An aspartate at the start of a helix stands out in this site on a CAP domain-containing protein from Micrococcales. Hydrophobic side chains, a strand and a loop rich in proline and glycine lie nearby. The binder is a nanobody.

Target sequence: MLEPTDPARYAALVVSETNELRAGTDSPELTTDVCATEAATARAEQLVGRSELDHAPLDDVIASCAPPGGTAAENLSRAAASPAQVVEAWDGSPGHRANLLDPALTRVGVGCVVDTTTGPEQMLCSQVFLG

Starting nanobody: QVQLQESGGGLVQAGGSLRLSCAASGRTSSTRVMGWFRKAPGKEREFVAAIFLSVGVIYYADSVKGRFAFSRDNAKNTVYLQMNSLKPEDTAVYYCVASDSSMYHIGRPDWYDYWGQGTQVTVSS

This is the structural model for those sequences.
């Protein structure tokens, strides 16, 4: 697949690739959540240009999105790569893989932004999970 | 390290009330969630209630909603569980729990970093 430069389409493909990975496991399919998507987009925008991608506490996500199980997690990426390659890289990292496959997580939002401040153009994404 | 000390357990008749306290000490500045689990004989540890300390959001297990009330005293690093309309099935050892994590899995016992010693609650019929 040709890689989109449109962050919203890129984010949708990250969700699709995540659910393809989960389909090979016992974990339920994640449904896209508007609140999680807004939170993920805000997170991605806050990280543009930073040298490191640091997680922030997800307290505001709990307050705003009110996940029924009080469960929230986040994966972060900044890369000149396809959505499939991003999910593959997360799957190869134990902490990220744990979030991708956690059966307690039931909803997802991905927000992406183009980051040109660190050299070649890259896609910076936050993937926020709720359950 | 954070230490948690429960108090307030005991024997009470069905329909009665108890108030549990949990005092936190040590390096509490990083603690993000405090809560309660319970364990009855022959059962797995069960989530009861938790508070997200920075935002004040409280979650309850369905089995206790409307009967139990979680509260806190920030000046004393203490949380409380007011247990009303107690039933024999509420009989358990109640544990105070806490976590420093910035990602949240409040229903999972193994997600919590700190556990108190437990306080016995026995509800007679």
């Amino acid at each position: 697949m040709l890689e989109p430069t449109d962050p919203a389409r890129y984010a949708a493909l990250v969700v699709s690739e995540t659910n393809e990975l989960r389909a090979g496991t016992d974990s339920p399919e994640l449904t896209t959540d508007v609140c999680a998507t807004e939170a993920a987009t805000a997170r991605a925008e806050q990280l543009v240009g930073r040298s490191e991608l640091d997680h922030a506490p997800l307290d505001d996500v709990i307050a705003s999105c009110a996940p029924p199980g009080g469960t929230a997690a986040e994966n972060l990426s900044r890369a000149a790569a396809s959505p499939a390659q991003v999910v593959e890289a997360w799957d190869g990292s134990p902490g990220h893989r744990a979030n991708l496959l956690d059966p307690a997580l039931t909803r997802v939002g991905v927000g992406c932004v183009v980051d040109t401040t660190t050299g070649p153009e890259q896609m910076l994404c936050s993937q926020v999970f709720l359950g | 390290q954070v230490q948690l000390q429960e108090s307030g357990g005991g024997l009470v008749q069905a329909g009665g009330s108890l108030r549990l306290s949990c005092a936190a000490s040590g390096r509490t500045s990083s603690t993000r969630v405090m809560g309660w689990f319970r364990k009855a004989p022959g059962k797995e540890r069960e989530f009861v209630a938790a508070i997200f300390l920075s935002v004040g959001v409280i979650y309850y297990a369905d089995s206790v909603k409307g009967r139990f009330a979680f509260s806190r005293d920030n000046a004393k690093n203490t949380v409380y569980l007011q247990m009303n309309s107690l039933k024999p099935e509420d009989t358990a050892v109640y544990y105070c729990v806490a976590s420093d994590s910035s990602m949240y899995h409040i229903g999972r016992p193994d997600w919590y970093d700190y556990w108190g010693q437990g306080t016995q609650v026995t509800v007679s019929s």

Numbering runs sequentially along each chain rather than following an antibody scheme. Every structure and outcome here comes from prediction, with nothing measured.

Initially, the nanobody's CDR2 (Phe52 to Tyr59) covers the target's helix at Asp59, Ile62 and Ala63 and its loop at Pro67 and Gly70. CDR3 (Ser102 to Ile106) makes backbone hydrogen bonds with target Leu58 and Ala72, while Arg32 in CDR1 rests on target Pro57. Each step makes substitutions in the nanobody and compares the variant with the parent, the best design so far.

## Step 1: positions 103 and 107

What happens when CDR3 receives M103Q and G107R?

Result: The pair is predicted to be advantageous and is carried forward. Met103 only packs against target His55, Ala73 and Glu74, whereas glutamine's amide can hydrogen-bond to His55 and the Glu74 backbone while keeping the Ala73 contact. Gly107 scarcely reaches the target, but arginine bonds to the backbone of its Pro68 and Gly69. Either substitution could be responsible.

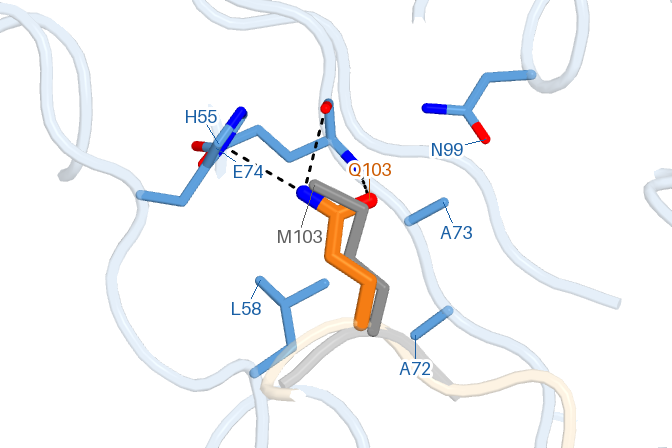
M103Q, with the old side chain gray, the new one orange, and target residues including His55, Ala73 and Glu74 blue. Each close-up shows one of several predicted models, with close polar atoms joined by dashes; the text counts only contacts that most of the models share.

## Step 2: positions 59 and 107

How does Y59M in CDR2 fare alongside R107Q?

Result: Both together are predicted to be tolerated, and the parent stays. Methionine loses Tyr59's packing and hydrogen bond at target Pro67 but still lies along Pro68, Gly69 and Gly70. Binder Gln107 keeps the backbone bond to Gly69. Covering this loop may matter more than bonding to Pro67.

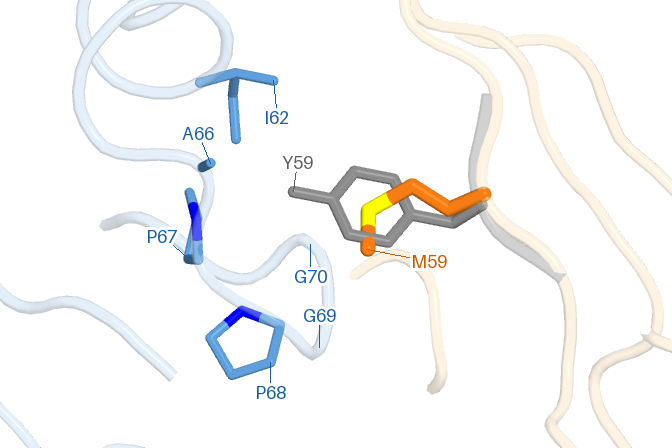
Y59M beside target Pro67, Pro68, Gly69 and Gly70.

## Step 3: position 107

What does the shorter side chain of R107N do?

Result: R107N is predicted to be tolerated, without displacing the parent. Asparagine gives up the bond to target Pro68 and the packing on Gly69, yet still bonds to the Gly69 backbone. Arginine's length and charge appear dispensable here.

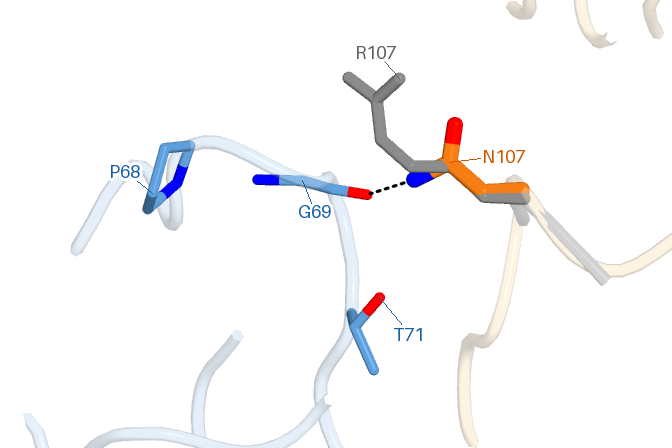
R107N near target Pro68, Gly69 and Thr71.

## Step 4: position 105

What follows from H105R in CDR3?

Result: This substitution is predicted to be advantageous and joins the parent. The parent's histidine packs on target Thr71. Arginine instead hydrogen-bonds to target Asn99 and forms a salt bridge with target Asp102. Its reach and positive charge plausibly suit that acidic spot.

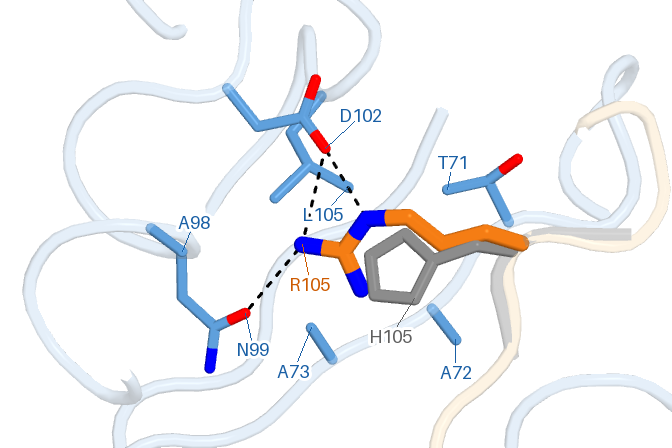
H105R with target Thr71, Asn99 and Asp102.

## Step 5: positions 59 and 103

How do Y59H and Q103K affect the complex?

Result: The combination is predicted to be severely damaging and is dropped. In the parent, Tyr59 covers the target's loop from Pro67 to Gly70, and Gln103 bonds to target His55, Asn99 and Glu74. The variant cannot be placed reliably on the target, so contacts cannot show which substitution is at fault.

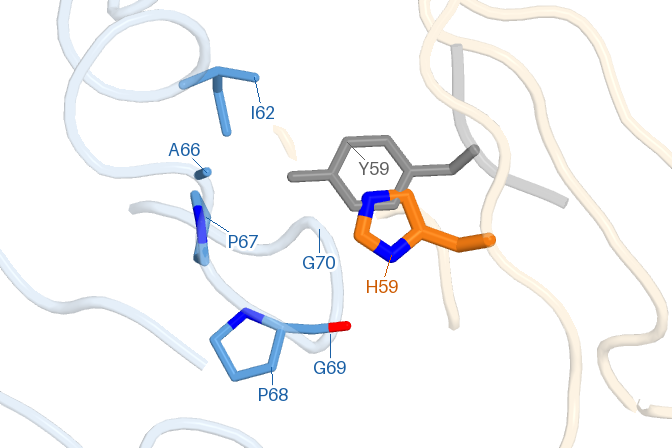
Y59H by the target loop from Ala66 to Gly70.

## Step 6: position 105

What if R105F puts an aromatic ring here?

Result: The ring is predicted to be tolerated, and arginine stays. The links to target Asn99 and Asp102 disappear, as does binder Gln103's bond to target His55, but phenylalanine packs against target Thr71, Ala73 and Leu105. Hydrophobic contact apparently can stand in for the salt bridge.

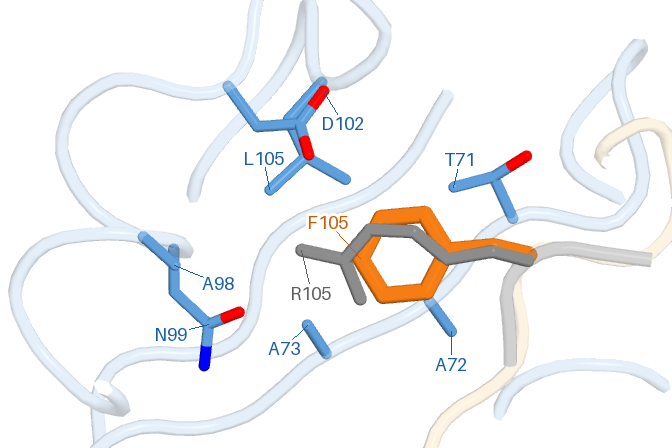
R105F among target Thr71, Ala73, Asp102 and Leu105.

## Step 7: positions 52 and 54

How does CDR2 respond to F52Q with S54Y?

Result: Prediction marks these as severely damaging, so neither is kept. Gln52 retains phenylalanine's contact with target Ile62 but loses Gly70. Tyr54, replacing a serine that only grazes target Asp59, packs there and bonds to Asp60. However, binder Val55 loses Asp59, and binder Val57 loses Ile62 and Ala63. Poorer coverage of the helix probably outweighs the new bond.

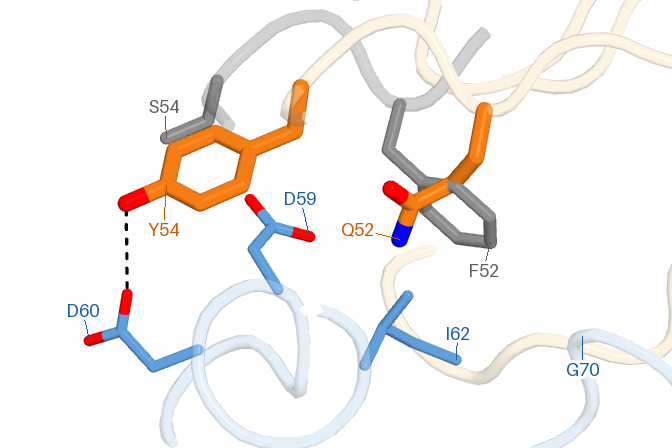
F52Q and S54Y with target Asp59, Asp60, Ile62 and Gly70.

## Step 8: position 105

What does reversing the charge with R105D do?

Result: Aspartate is predicted to be severely damaging, and the parent stands. It touches target Thr71 but loses arginine's links to Asn99 and Asp102, and binder Gln103 loses its bond to target His55. Since neutral phenylalanine is tolerated despite those same losses, repulsion from target Asp102 is a likely cause.

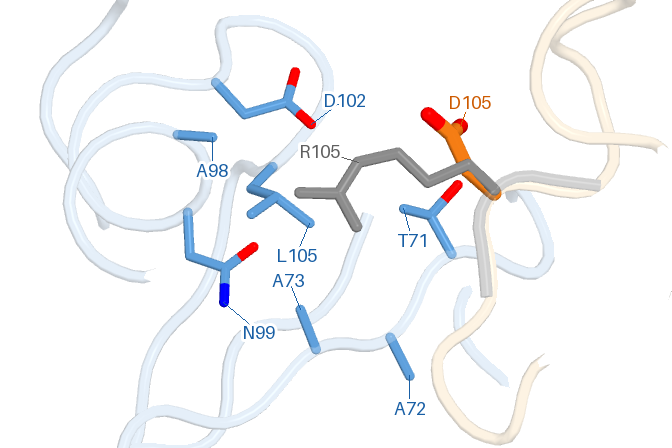
R105D near target Thr71, Asn99 and Asp102.

## Step 9: position 102

What comes of enlarging this CDR3 residue with S102Y?

Result: The predicted effect is neutral, so serine remains. Tyrosine packs on target His55 instead of Pro57 and preserves the backbone hydrogen bond with Leu58. One packing partner seems simply to replace another.

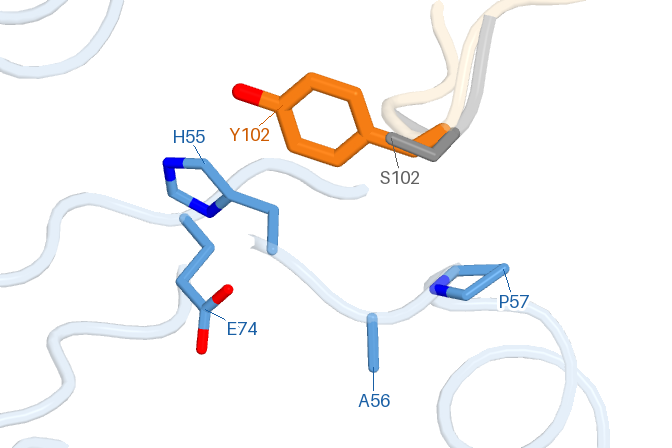
S102Y beside target His55, Ala56 and Pro57.

## Step 10: position 103

How does a branched side chain fare in Q103V?

Result: Q103V is predicted to be damaging and is set aside. Valine packs only on target Ala73, lacking the reach and polar tip that let glutamine bond to His55, Asn99 and the Glu74 backbone. Binder Ser102 also loses its backbone bond to target Leu58, suggesting that Gln103 helps seat its neighbor.

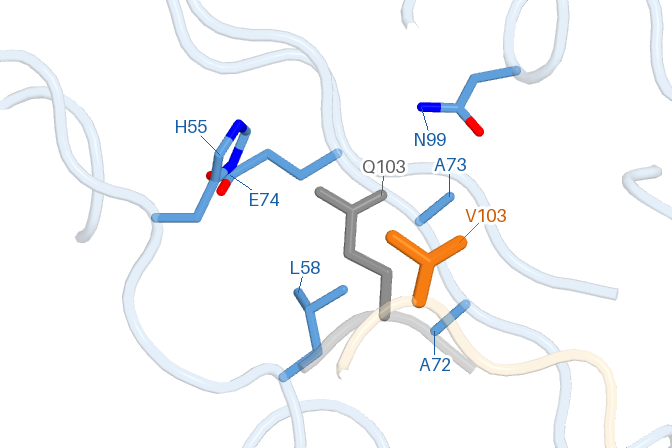
Q103V with target His55, Leu58, Ala73, Glu74 and Asn99.

## Step 11: positions 52 and 59

What happens when F52L and Y59Q replace aromatic residues in CDR2?

Result: The parent stays, as this pair is predicted to be severely damaging. Leu52 keeps target Ile62 and trades Gly70 for Asp59. Binder Gln59 touches only Gly70 of the loop that tyrosine covers. Binder Val57 also leaves Ile62, and binder Ser102 leaves target Pro57 and Leu58. The disturbance thus spreads into CDR3, though neither substitution can be singled out.

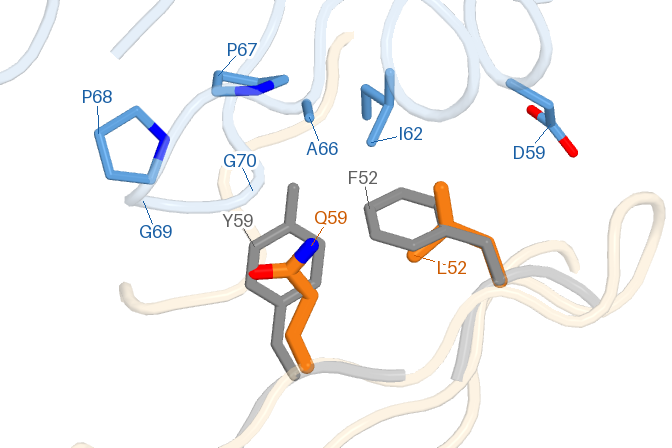
Y59Q and F52L with target Asp59, Ile62, Pro67 and Gly70.

## Step 12: positions 59 and 104

What is the effect of Y59I together with Y104N in CDR3?

Result: These substitutions are predicted to be severely damaging and are discarded. Binder Ile59 retains only target Gly70. Asn104 keeps the backbone bond to target Ala72 but loses tyrosine's contacts with Leu58, Asp59 and Ile62. The binder's Ser102 and Gln103 lose hydrogen bonds too. The smaller side chains probably leave too much surface uncovered.

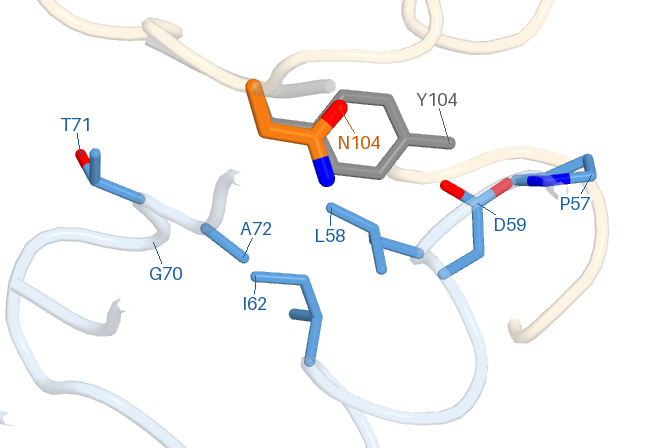
Y104N near target Leu58, Asp59, Ile62 and Ala72.

## Step 13: positions 54 and 103

How does S54K perform in company with Q103V?

Result: The variant is predicted to be damaging, leaving the parent unchanged. Lys54 packs on target Asp59, which serine hardly touches, but forms no salt bridge. Val103 again keeps only target Ala73, and the binder's backbone bond to Leu58 is lost. Q103V alone does similar harm, so lysine appears to offer no rescue.

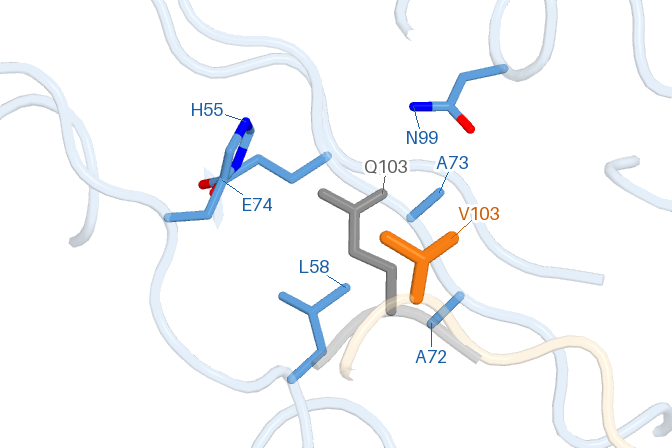
Q103V among target His55, Leu58, Ala73 and Glu74.

## Step 14: positions 54 and 102

What do S54R and S102I do together?

Result: They are predicted to be advantageous, and both enter the parent. Arg54 turns serine's glancing contact into salt bridges with target Asp59 and Asp60. Binder Ile102 adds packing on target His55 while keeping Pro57 and the Leu58 backbone bond. Charge pairing, broader packing or both may explain the gain.

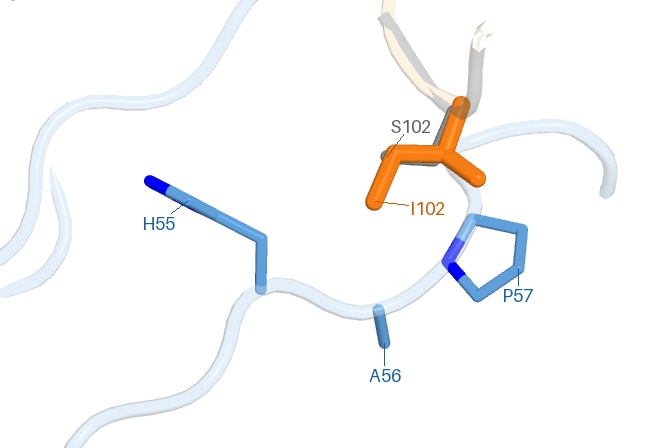
S102I against target His55, Ala56 and Pro57.

## Step 15: positions 102 and 104

How does CDR3 respond to I102Y with Y104D?

Result: This pairing is predicted to be severely damaging and is not retained. No dependable bound structure emerges to compare with the parent, where Ile102 packs on target His55 and Pro57, and Tyr104 on Leu58, Asp59 and Ile62. Because tyrosine at binder position 102 is tolerated in step 9, suspicion falls on Asp104, which swaps a ring for a negative charge near target Asp59.

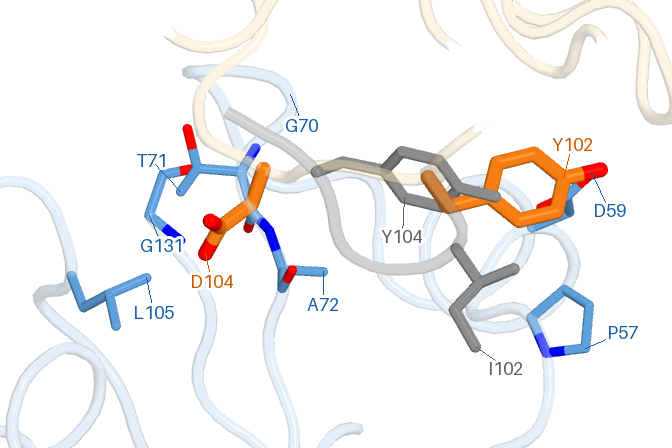
Y104D and I102Y laid onto the parent's pose, with target Pro57, Asp59 and Ala72.

## Step 16: position 104

What happens when Y104F removes just the hydroxyl?

Result: Its removal is predicted to be tolerated, and tyrosine stays. Phenylalanine loses the hydrogen bond to target Asp59 but preserves packing on Leu58, Asp59 and Ile62 and the Ala72 backbone bond. The ring therefore seems more important than the hydroxyl. Binder Arg54 also exchanges its salt bridges for packing on Asp59, so those bridges may not be essential.

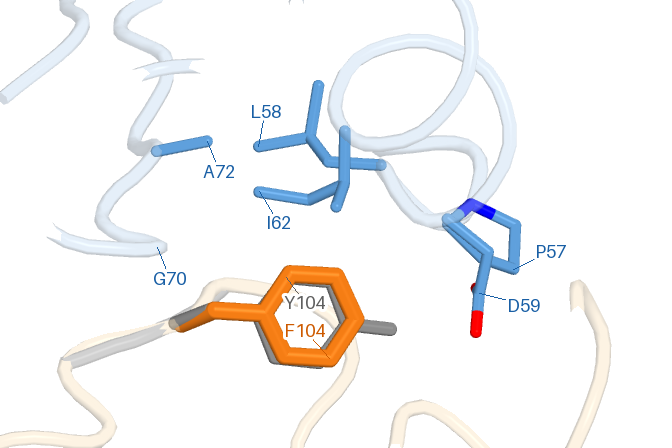
Y104F with target Leu58, Asp59, Ile62 and Ala72.

## Step 17: positions 52 and 102

What follows from introducing tyrosines through F52Y and I102Y?

Result: Together they are predicted to be damaging, so the parent holds. Tyr52 keeps target Ile62 and adds a hydrogen bond to the Gly70 backbone. Binder Tyr102 keeps target His55 and Leu58 but loses Pro57, and binder Arg32 loses a salt bridge to target Asp59. Those losses may outweigh the added bond, although the substitutions' effects cannot be separated.

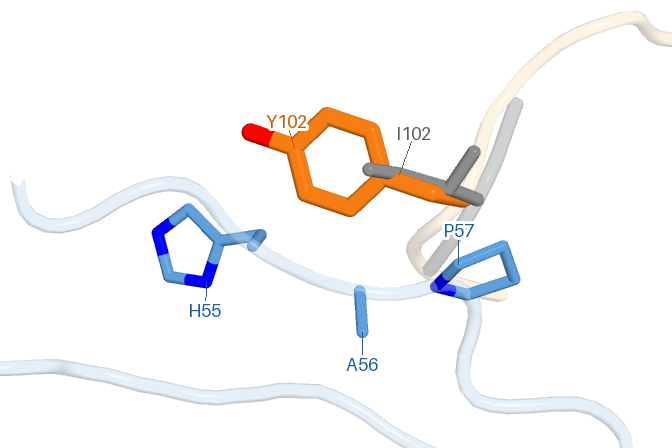
I102Y next to target His55, Ala56 and Pro57.

## Step 18: positions 54 and 103

How do the smaller residues of R54S and Q103G fare?

Result: The pair is predicted to be damaging and is not adopted. Ser54 hydrogen-bonds to target Asp59 in place of arginine's salt bridges with Asp59 and Asp60. Gly103 merely brushes target Leu58 and Ala72, losing glutamine's bonds to His55 and Glu74. That echoes Q103V, but the serine may also contribute.

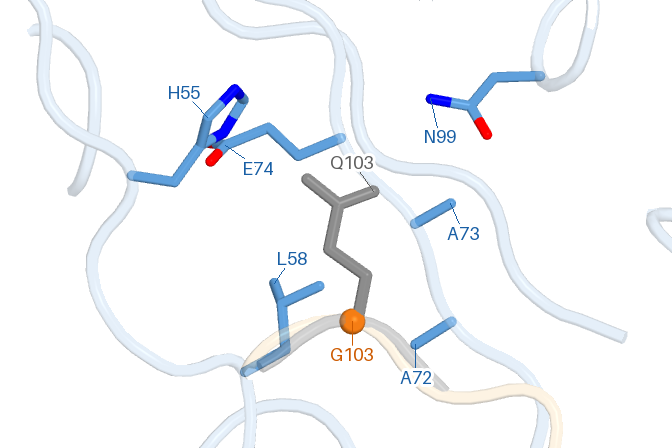
Q103G near target His55, Leu58, Ala72 and Glu74.

## What this target wants

The best design comes from step 14 and carries S54R, S102I, M103Q, H105R and G107R. Its interface is confidently modelled, and it is predicted to be a large improvement over the start.

Final nanobody: QVQLQESGGGLVQAGGSLRLSCAASGRTSSTRVMGWFRKAPGKEREFVAAIFLRVGVIYYADSVKGRFAFSRDNAKNTVYLQMNSLKPEDTAVYYCVASDSIQYRIRRPDWYDYWGQGTQVTVSS

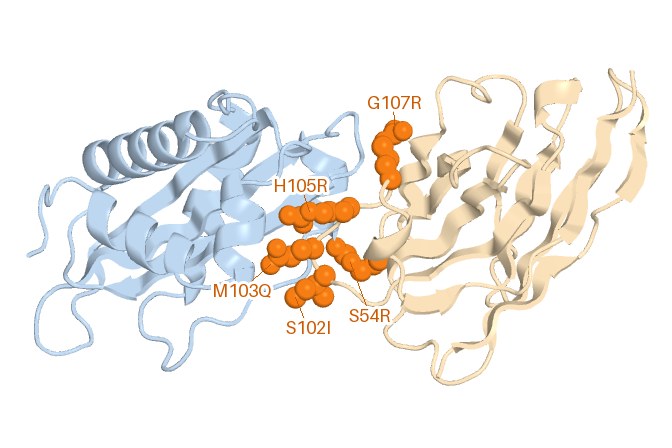
The final complex, with the target pale blue, the nanobody pale orange and the substituted side chains as orange spheres.

The predictions favor a CDR3 that keeps its backbone bonds to target Leu58 and Ala72. Binder position 103 prefers glutamine, reaching target His55 and Glu74, and position 104 suits an aromatic ring against Leu58 and Ile62. Binder position 105 takes arginine for target Asp102 or phenylalanine for the adjacent hydrophobic patch. Position 107 accepts arginine, glutamine or asparagine, each bonding to the target's Gly69 backbone.

In CDR2, the predictions favor keeping Phe52, Val55 and Val57 on the target's helix, with tyrosine or methionine at binder position 59 covering the proline and glycine loop. The binder's Arg54, facing target Asp59 and Asp60, and its Ile102, on target His55 and Pro57, are favored as a pair.

They argue against aspartate at binder position 105 and probably 104, against valine and probably glycine at 103, and against combinations that uncover the target's helix or the loop from Pro67 to Gly70.